Designing a minibinder against a bacterial PTS EIIA protein

The target is a bacterial PTS EIIA type-2 domain-containing protein.

Target sequence: MDLTDNLKRQNIFLKAKSTNRWDLINEMVDLAAKNREVEPSDSDEIKKSLIDREKSMSTGIGNGVAIPHCTTAKVQDIIIVISIIPRGLDFDSIDNQPVKIVILLLVPKNKLTQHIKTLANIAKLMSNENLRNKLLAIKTPDGIIKTIKDFEKVKR

Starting binder sequence: MVEKLKKLMKKLEKEVKKAKSEEEAAKAVHKAAKKIKKELKGEIGYLLLILIPEEDEEKGEITYTFPFYIGLPEDEKEYKFSIKYIEPLKR

Computed backbone of the complex, before any changes:
Amino acid sequence: MDLTDNLKRQNIFLKAKSTNRWDLINEMVDLAAKNREVEPSDSDEIKKSLIDREKSMSTGIGNGVAIPHCTTAKVQDIIIVISIIPRGLDFDSIDNQPVKIVILLLVPKNKLTQHIKTLANIAKLMSNENLRNKLLAIKTPDGIIKTIKDFEKVKR
Amino acid sequence: MVEKLKKLMKKLEKEVKKAKSEEEAAKAVHKAAKKIKKELKGEIGYLLLILIPEEDEEKGEITYTFPFYIGLPEDEKEYKFSIKYIEPLKR
Repeated sequence: MDLTDNLKRQNIFLKAKSTNRWDLINEMVDLAAKNREVEPSDSDEIKKSLIDREKSMSTGIGNGVAIPHCTTAKVQDIIIVISIIPRGLDFDSIDNQPVKIVILLLVPKNKLTQHIKTLANIAKLMSNENLRNKLLAIKTPDGIIKTIKDFEKVKR
Repeated sequence: MVEKLKKLMKKLEKEVKKAKSEEEAAKAVHKAAKKIKKELKGEIGYLLLILIPEEDEEKGEITYTFPFYIGLPEDEKEYKFSIKYIEPLKR
């Protein structure tokens, strides 16, 4: 399953204003609610789940990438929100580097195996330095999607 | 290099067994991940940590599972380790 199968242009967030990871997570969930990927009335519960997960153990996997994630009964399919933040944010990453690419993931509660596979696929894809560098320079949501899709095809 | 990784993971298992809370266990896991990333910098392509809490009401327990996924550079080979911390359900 390719990341771009669940990625929508409306959920690519290039203008995030947050200055810390907690505000960013809230801002990304607010975008998902605005786009009706989640019900607005479920936003606070989803934010709490994501923040509790992040507080338990950082999702900053190194190389400027973080993958905030949770399982929730409030979504029927995998929801992906991507934020590109060239200035960098502190995520307490395992390599102590600022995070510039944030991939927020909401997974239906009964799909644990798919959750694990999706996280692993994201980490593997984001290990490619050329992809990360291109994503940092792209200024449009459609450009982000096309670039990720191109790299998914080449990595087979 | 696989032997070094296995040794580090065995040490982590012992530390998690001594943890007195999920918070202590998660701290030990995160610290070990930083150490693995630093010591094996050129030898691994990516390191992914996951945290899976699972409640077992019949046993009155909650299990926190920390799967580690460690990929090698330019290779599709992947090493998987799983660290568990278990505590009683109190609520």

All structures and effects described here are computed predictions, and none has been confirmed by experiment.

1. The starting design is the first template, and H30K+K37V changes its second helix. H30 lies against target M57, S58 and D92 and hydrogen-bonds to the D92 backbone, while K37 touches target I94 and D95. Predicted affinity decreases, so the pair is dropped. K30 makes only a salt bridge to target D92, V37 touches only target I94, and binder K34 loses its hydrogen bond to target N96. A charge pair may be a poor replacement for the histidine's packing, though either substitution could be responsible.

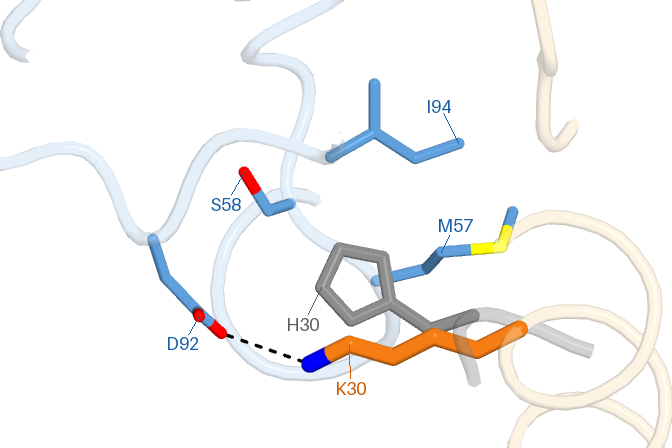
H30K, with the old side chain in gray, the new one in orange, and target M57, S58, D92 and I94 in blue. Each close-up shows one of several predicted models, with close polar atoms joined by dashes; the discussion ignores those that don't recur across predictions.

2. L47M replaces a leucine on the binder's first strand that rests on target I94. Predicted affinity is essentially unchanged, and the template keeps leucine. Methionine meets the same isoleucine, suggesting that either hydrophobic side chain can cover it.

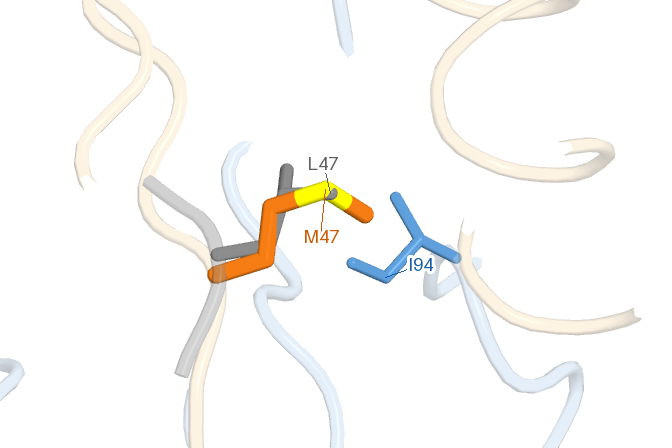
L47M beside target I94.

3. E76D shortens an acidic loop residue that forms a salt bridge with target K124. The variant scores above the template and takes its place. Aspartate keeps the bridge, while binder I50 loses touch with target I116. A shorter side chain may give up less freedom when it pairs with lysine, but the contacts show no clear reason for the gain.

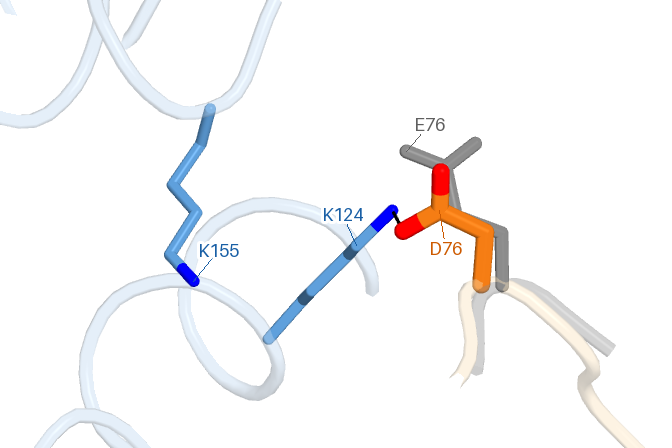
E76D with target K124 and K155.

4. L40F puts an aromatic ring on the second helix, where leucine has no consistent contact with the target. This is a poorer predicted binder and is set aside. Phenylalanine makes no lasting contact either, and binder I50 regains target I116. The interface does not explain the loss, which might arise within the binder's own fold.

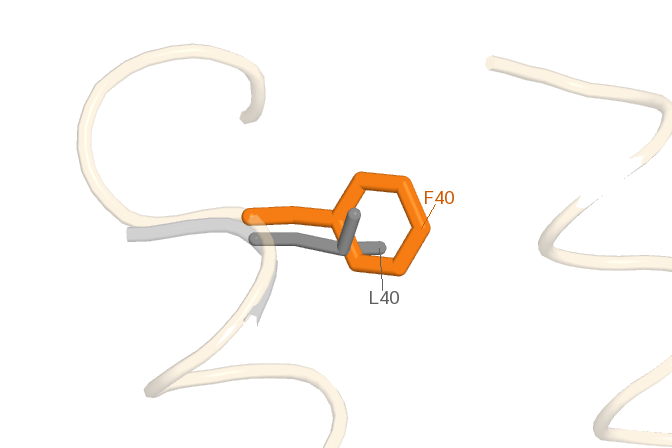
L40F, with no target residue near enough to show.

5. L48M alters a first-strand leucine that sits against target L119, A120 and A123. Predicted affinity is lower, so leucine stays. Methionine keeps those partners and also reaches target I61 and I67. Touching more residues evidently need not help, and the branched, less flexible leucine may simply fit this hydrophobic patch better.

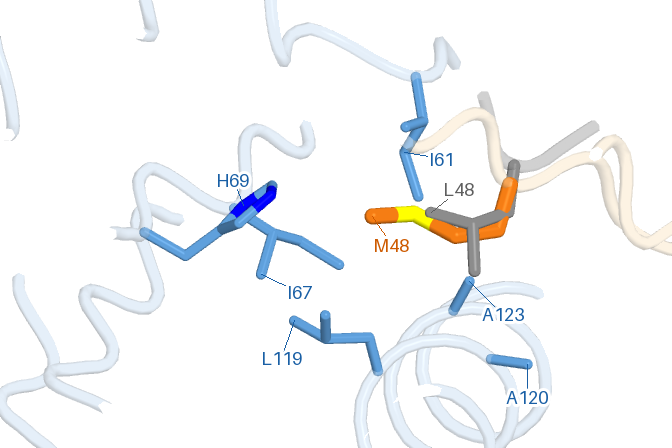
L48M among target I61, I67, H69, L119, A120 and A123.

6. I50T+I52V+P67Y changes two strands at once. On the first, I50 touches target L119 and I52 touches target L112 and I116; on the second, P67 has no regular target partner. The combination is predicted to strengthen binding and becomes the template. T50 keeps its packing and adds a hydrogen bond to target H69, V52 retains both partners, and Y67 reaches target I116. Binder Y69 also picks up target A120. The new hydrogen bond and the added aromatic surface are both plausible contributors, but this trial cannot separate them.

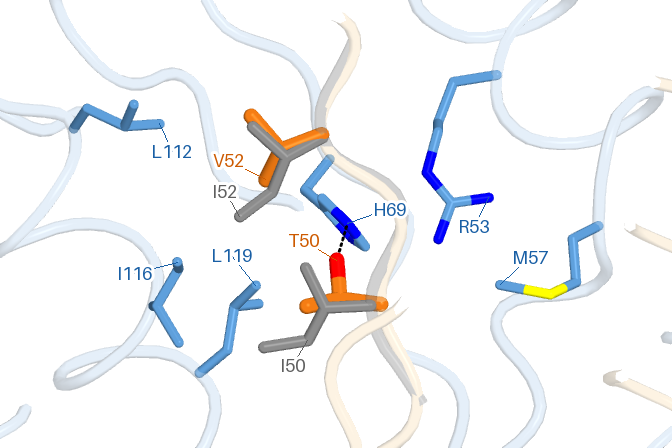
I50T and I52V with target R53, M57, H69, L112, I116 and L119.

7. A33T+K37R+L47A changes residues surrounding target I94. From the second helix, A33 grazes it and K37 touches both it and target D95, while L47 meets it from the first strand. Predicted affinity decreases sharply, and the set is discarded. The binder can no longer be placed on the target with confidence, so its new contacts are unknown. Shrinking the leucine while adding polar bulk nearby may spoil the hydrophobic cover over that isoleucine.

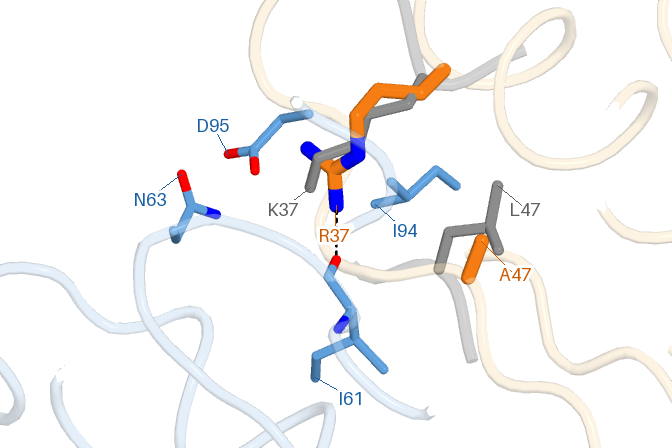
K37R and L47A with target I61, N63, I94 and D95.

8. G45P replaces a first-strand glycine that only brushes target S127. The variant scores below the template and is not kept. Proline makes just glancing contact with target N63 and S127. It restricts the backbone and lacks an amide hydrogen, and either property could be unwelcome in a strand.

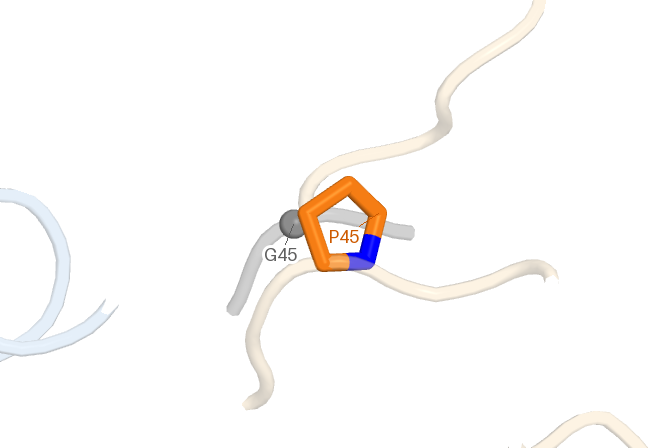
G45P, shown without any target residues.

9. L51Y enlarges a first-strand residue that lightly touches target R53, S56 and M57. Predicted affinity increases, and tyrosine joins the template. Y51 settles against all three and hydrogen-bonds to target S56, while binder T50 gains a hydrogen bond to target R53. The longer, polar-tipped side chain seems to close a gap that leucine leaves beside this partly polar helix.

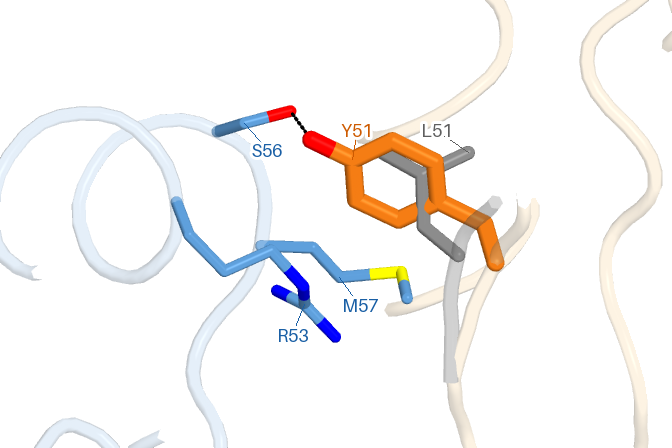
L51Y next to target R53, S56 and M57.

10. Y67A removes a second-strand ring that lies on target I116. The result is a much poorer predicted binder, so Y67 remains. Alanine has no steady partner, and hydrogen bonds vanish elsewhere too: from binder E22 to target S56, and from binder T50 to target R53 and H69. This single substitution shows that Y67 matters in the current template, probably both by covering the isoleucine and by holding the first strand in position.

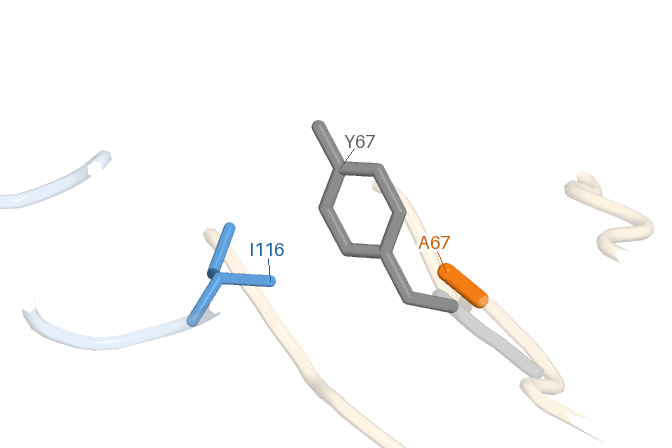
Y67A beside target I116.

11. K37V+L47M combines two substitutions seen earlier. Helix residue K37 touches target I94 and D95, and strand residue L47 also touches I94. Predicted affinity is higher, and both are carried forward. The new side chains keep the same partners, while binder E78 gains a salt bridge to target K117. Valine may suit the nonpolar isoleucine better than lysine does. L47M is neutral alone in trial 2, which hints that K37V helps here and that H30K is the liability in trial 1. However, the template has changed since then, and K37V is not tested alone.

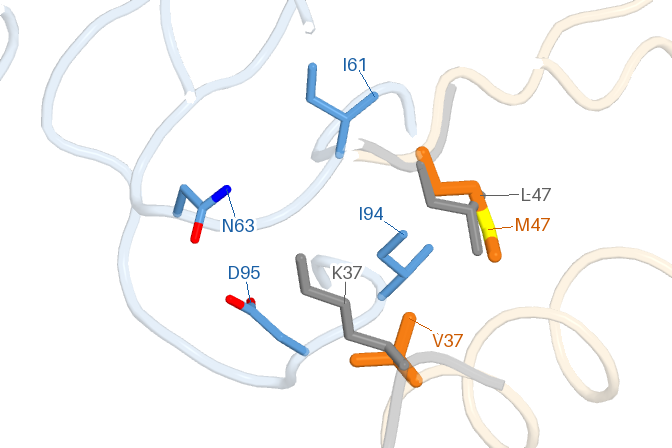
K37V and L47M with target I61, N63, I94 and D95.

12. H30F+T50I+V52I makes the second helix and first strand more hydrophobic. H30 hydrogen-bonds to the target D92 backbone, T50 does so to target R53 and H69, and V52 touches target L112 and I116. The variant scores far below the template and is dropped. F30 contacts target M57, S58 and I94, I50 contacts target I116 and L119, and I52 keeps the valine's partners. The hydrogen bonds from binder positions 30, 50 and 51 are gone, as is the E78 salt bridge. Added nonpolar contact apparently cannot repay these losses, although no one substitution can be blamed.

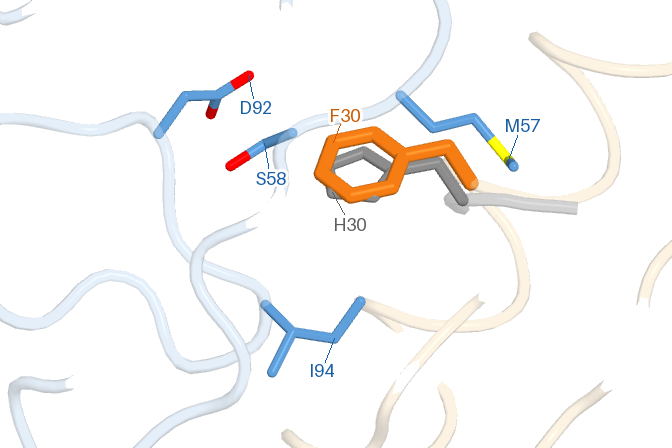
H30F with target M57, S58, D92 and I94.

13. Y51I replaces the first-strand tyrosine that lies along target R53, S56 and M57. This is predicted to weaken binding, and the template is unchanged. Isoleucine still touches target R53 and M57 but loses both packing and hydrogen bond at S56. Like the original leucine, it probably lacks the reach and the hydroxyl that suit this site.

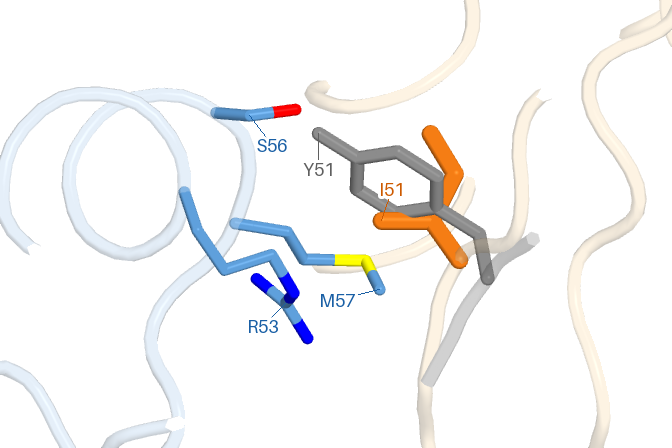
Y51I next to target R53, S56 and M57.

14. E43K+K90P alters two binder loop residues, neither in sustained contact with the target. Predicted affinity is lower, so neither substitution is adopted. The new residues also have no steady partners, leaving the result unexplained by contacts. A shift in charge distribution or backbone preference is possible.

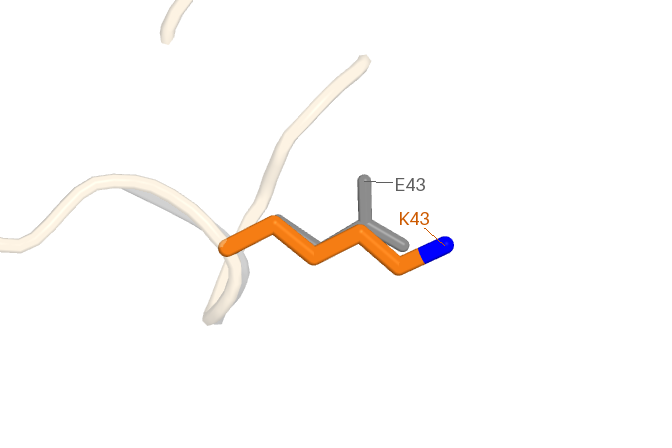
E43K, with no target residue close enough to draw.

15. E22F+V29T+E57Y changes two second-helix positions and a loop. Binder V29 touches target M57, while binder E22 and E57 have no stable target contact in this template. Predicted affinity stays about level, and the template is retained. F22 reaches target S56, T29 keeps the methionine contact, and Y57 finds no partner. These positions may be tolerant, or their effects may cancel.

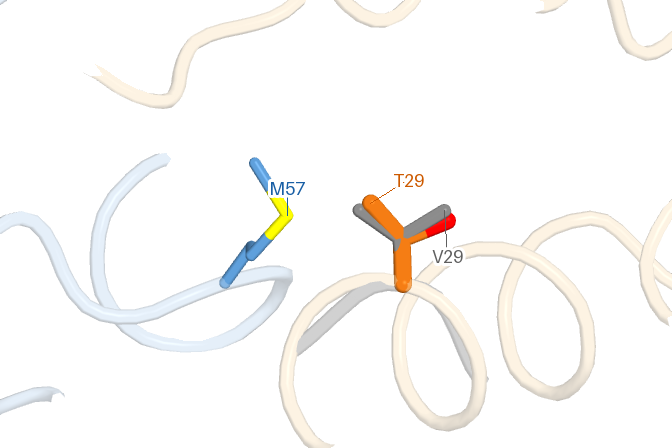
V29T beside target M57.

16. Y51P+Y69F replaces two strand tyrosines. Binder Y51 contacts target R53, S56 and M57, and binder Y69 covers target I116 and A120. Predicted affinity decreases, so both tyrosines stay. F69 keeps its partners, but P51 loses target S56. Backbone hydrogen bonds appear from binder M47 to target I61 and binder L49 to target R53, while T50 loses its bond to that arginine and binder E78 its salt bridge. Given trial 13 and proline's poor fit in strands, Y51P is the likelier cause, though it is not isolated.

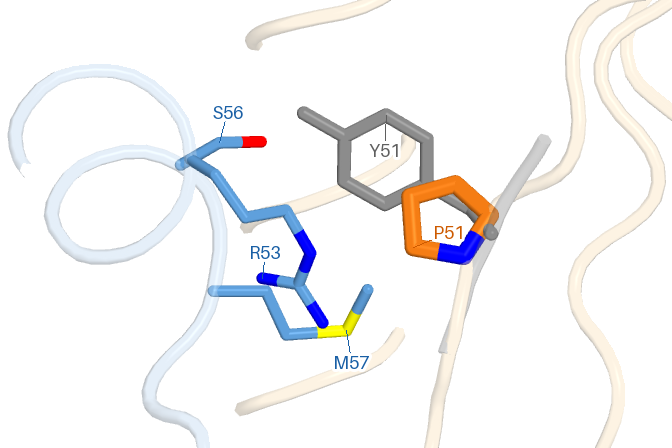
Y51P with target R53, S56 and M57.

17. L49W puts a bulky ring system on the first strand, where leucine touches target M57. Predicted affinity is much lower, and the substitution is rejected. Tryptophan keeps that contact and extends to target I61 and I94, but binder H30 loses its hold on target S58 and D92, including the backbone hydrogen bond. The likely explanation is that tryptophan crowds the histidine out of place.

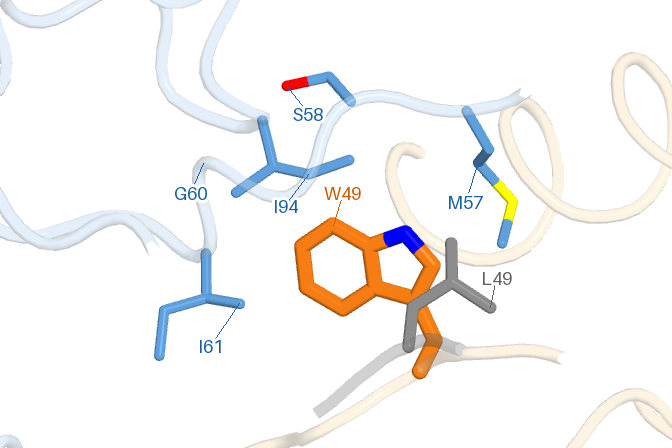
L49W among target M57, S58, G60, I61 and I94.

The best design is the template from trial 11, carrying K37V+L47M+I50T+L51Y+I52V+P67Y+E76D. It is a far better predicted binder than the starting design, and its interface is modelled with confidence.

Final binder sequence: MVEKLKKLMKKLEKEVKKAKSEEEAAKAVHKAAKKIVKELKGEIGYMLLTYVPEEDEEKGEITYTFYFYIGLPEDDKEYKFSIKYIEPLKR

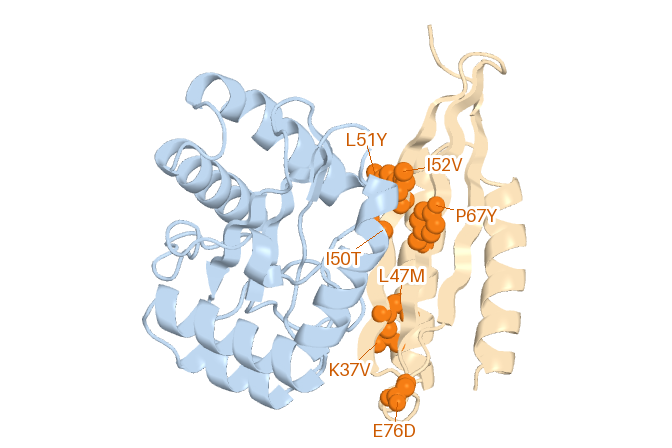
The final complex, with the target in pale blue, the binder in pale orange, and side chains that differ from the start as orange spheres.

Against this target, the predictions favor a mostly hydrophobic binder strand with well-placed hydroxyl groups. Y46, L48 and V52 follow the target's helical surface from L112 to S127, and L49 rests on target M57. Leucine is preferred to methionine at binder position 48 and to tryptophan at 49. Position 51 favors tyrosine, which reaches target S56. Threonine at 50 hydrogen-bonds to target R53 and H69, although its benefit is seen only in combination. On the second strand, Y67 supplies an important ring against target I116, accompanied by Y69.

On the binder's second helix, the favored designs keep H30 bonded to the target D92 backbone and K34 paired with that aspartate's charge, while nonpolar V37 and the strand's M47 cover target I94. Acidic loop residues suit the target's lysines: E78 pairs with K117, and aspartate is preferred at 76, although its bridge to target K124 is not among the final contacts.

The predictions argue against replacing or crowding binder H30, trimming Y67 to alanine, stripping the cover from target I94, and putting proline in the first strand. Extra hydrophobic contact appears to be a poor trade when it costs the hydrogen bonds of H30, T50 or Y51.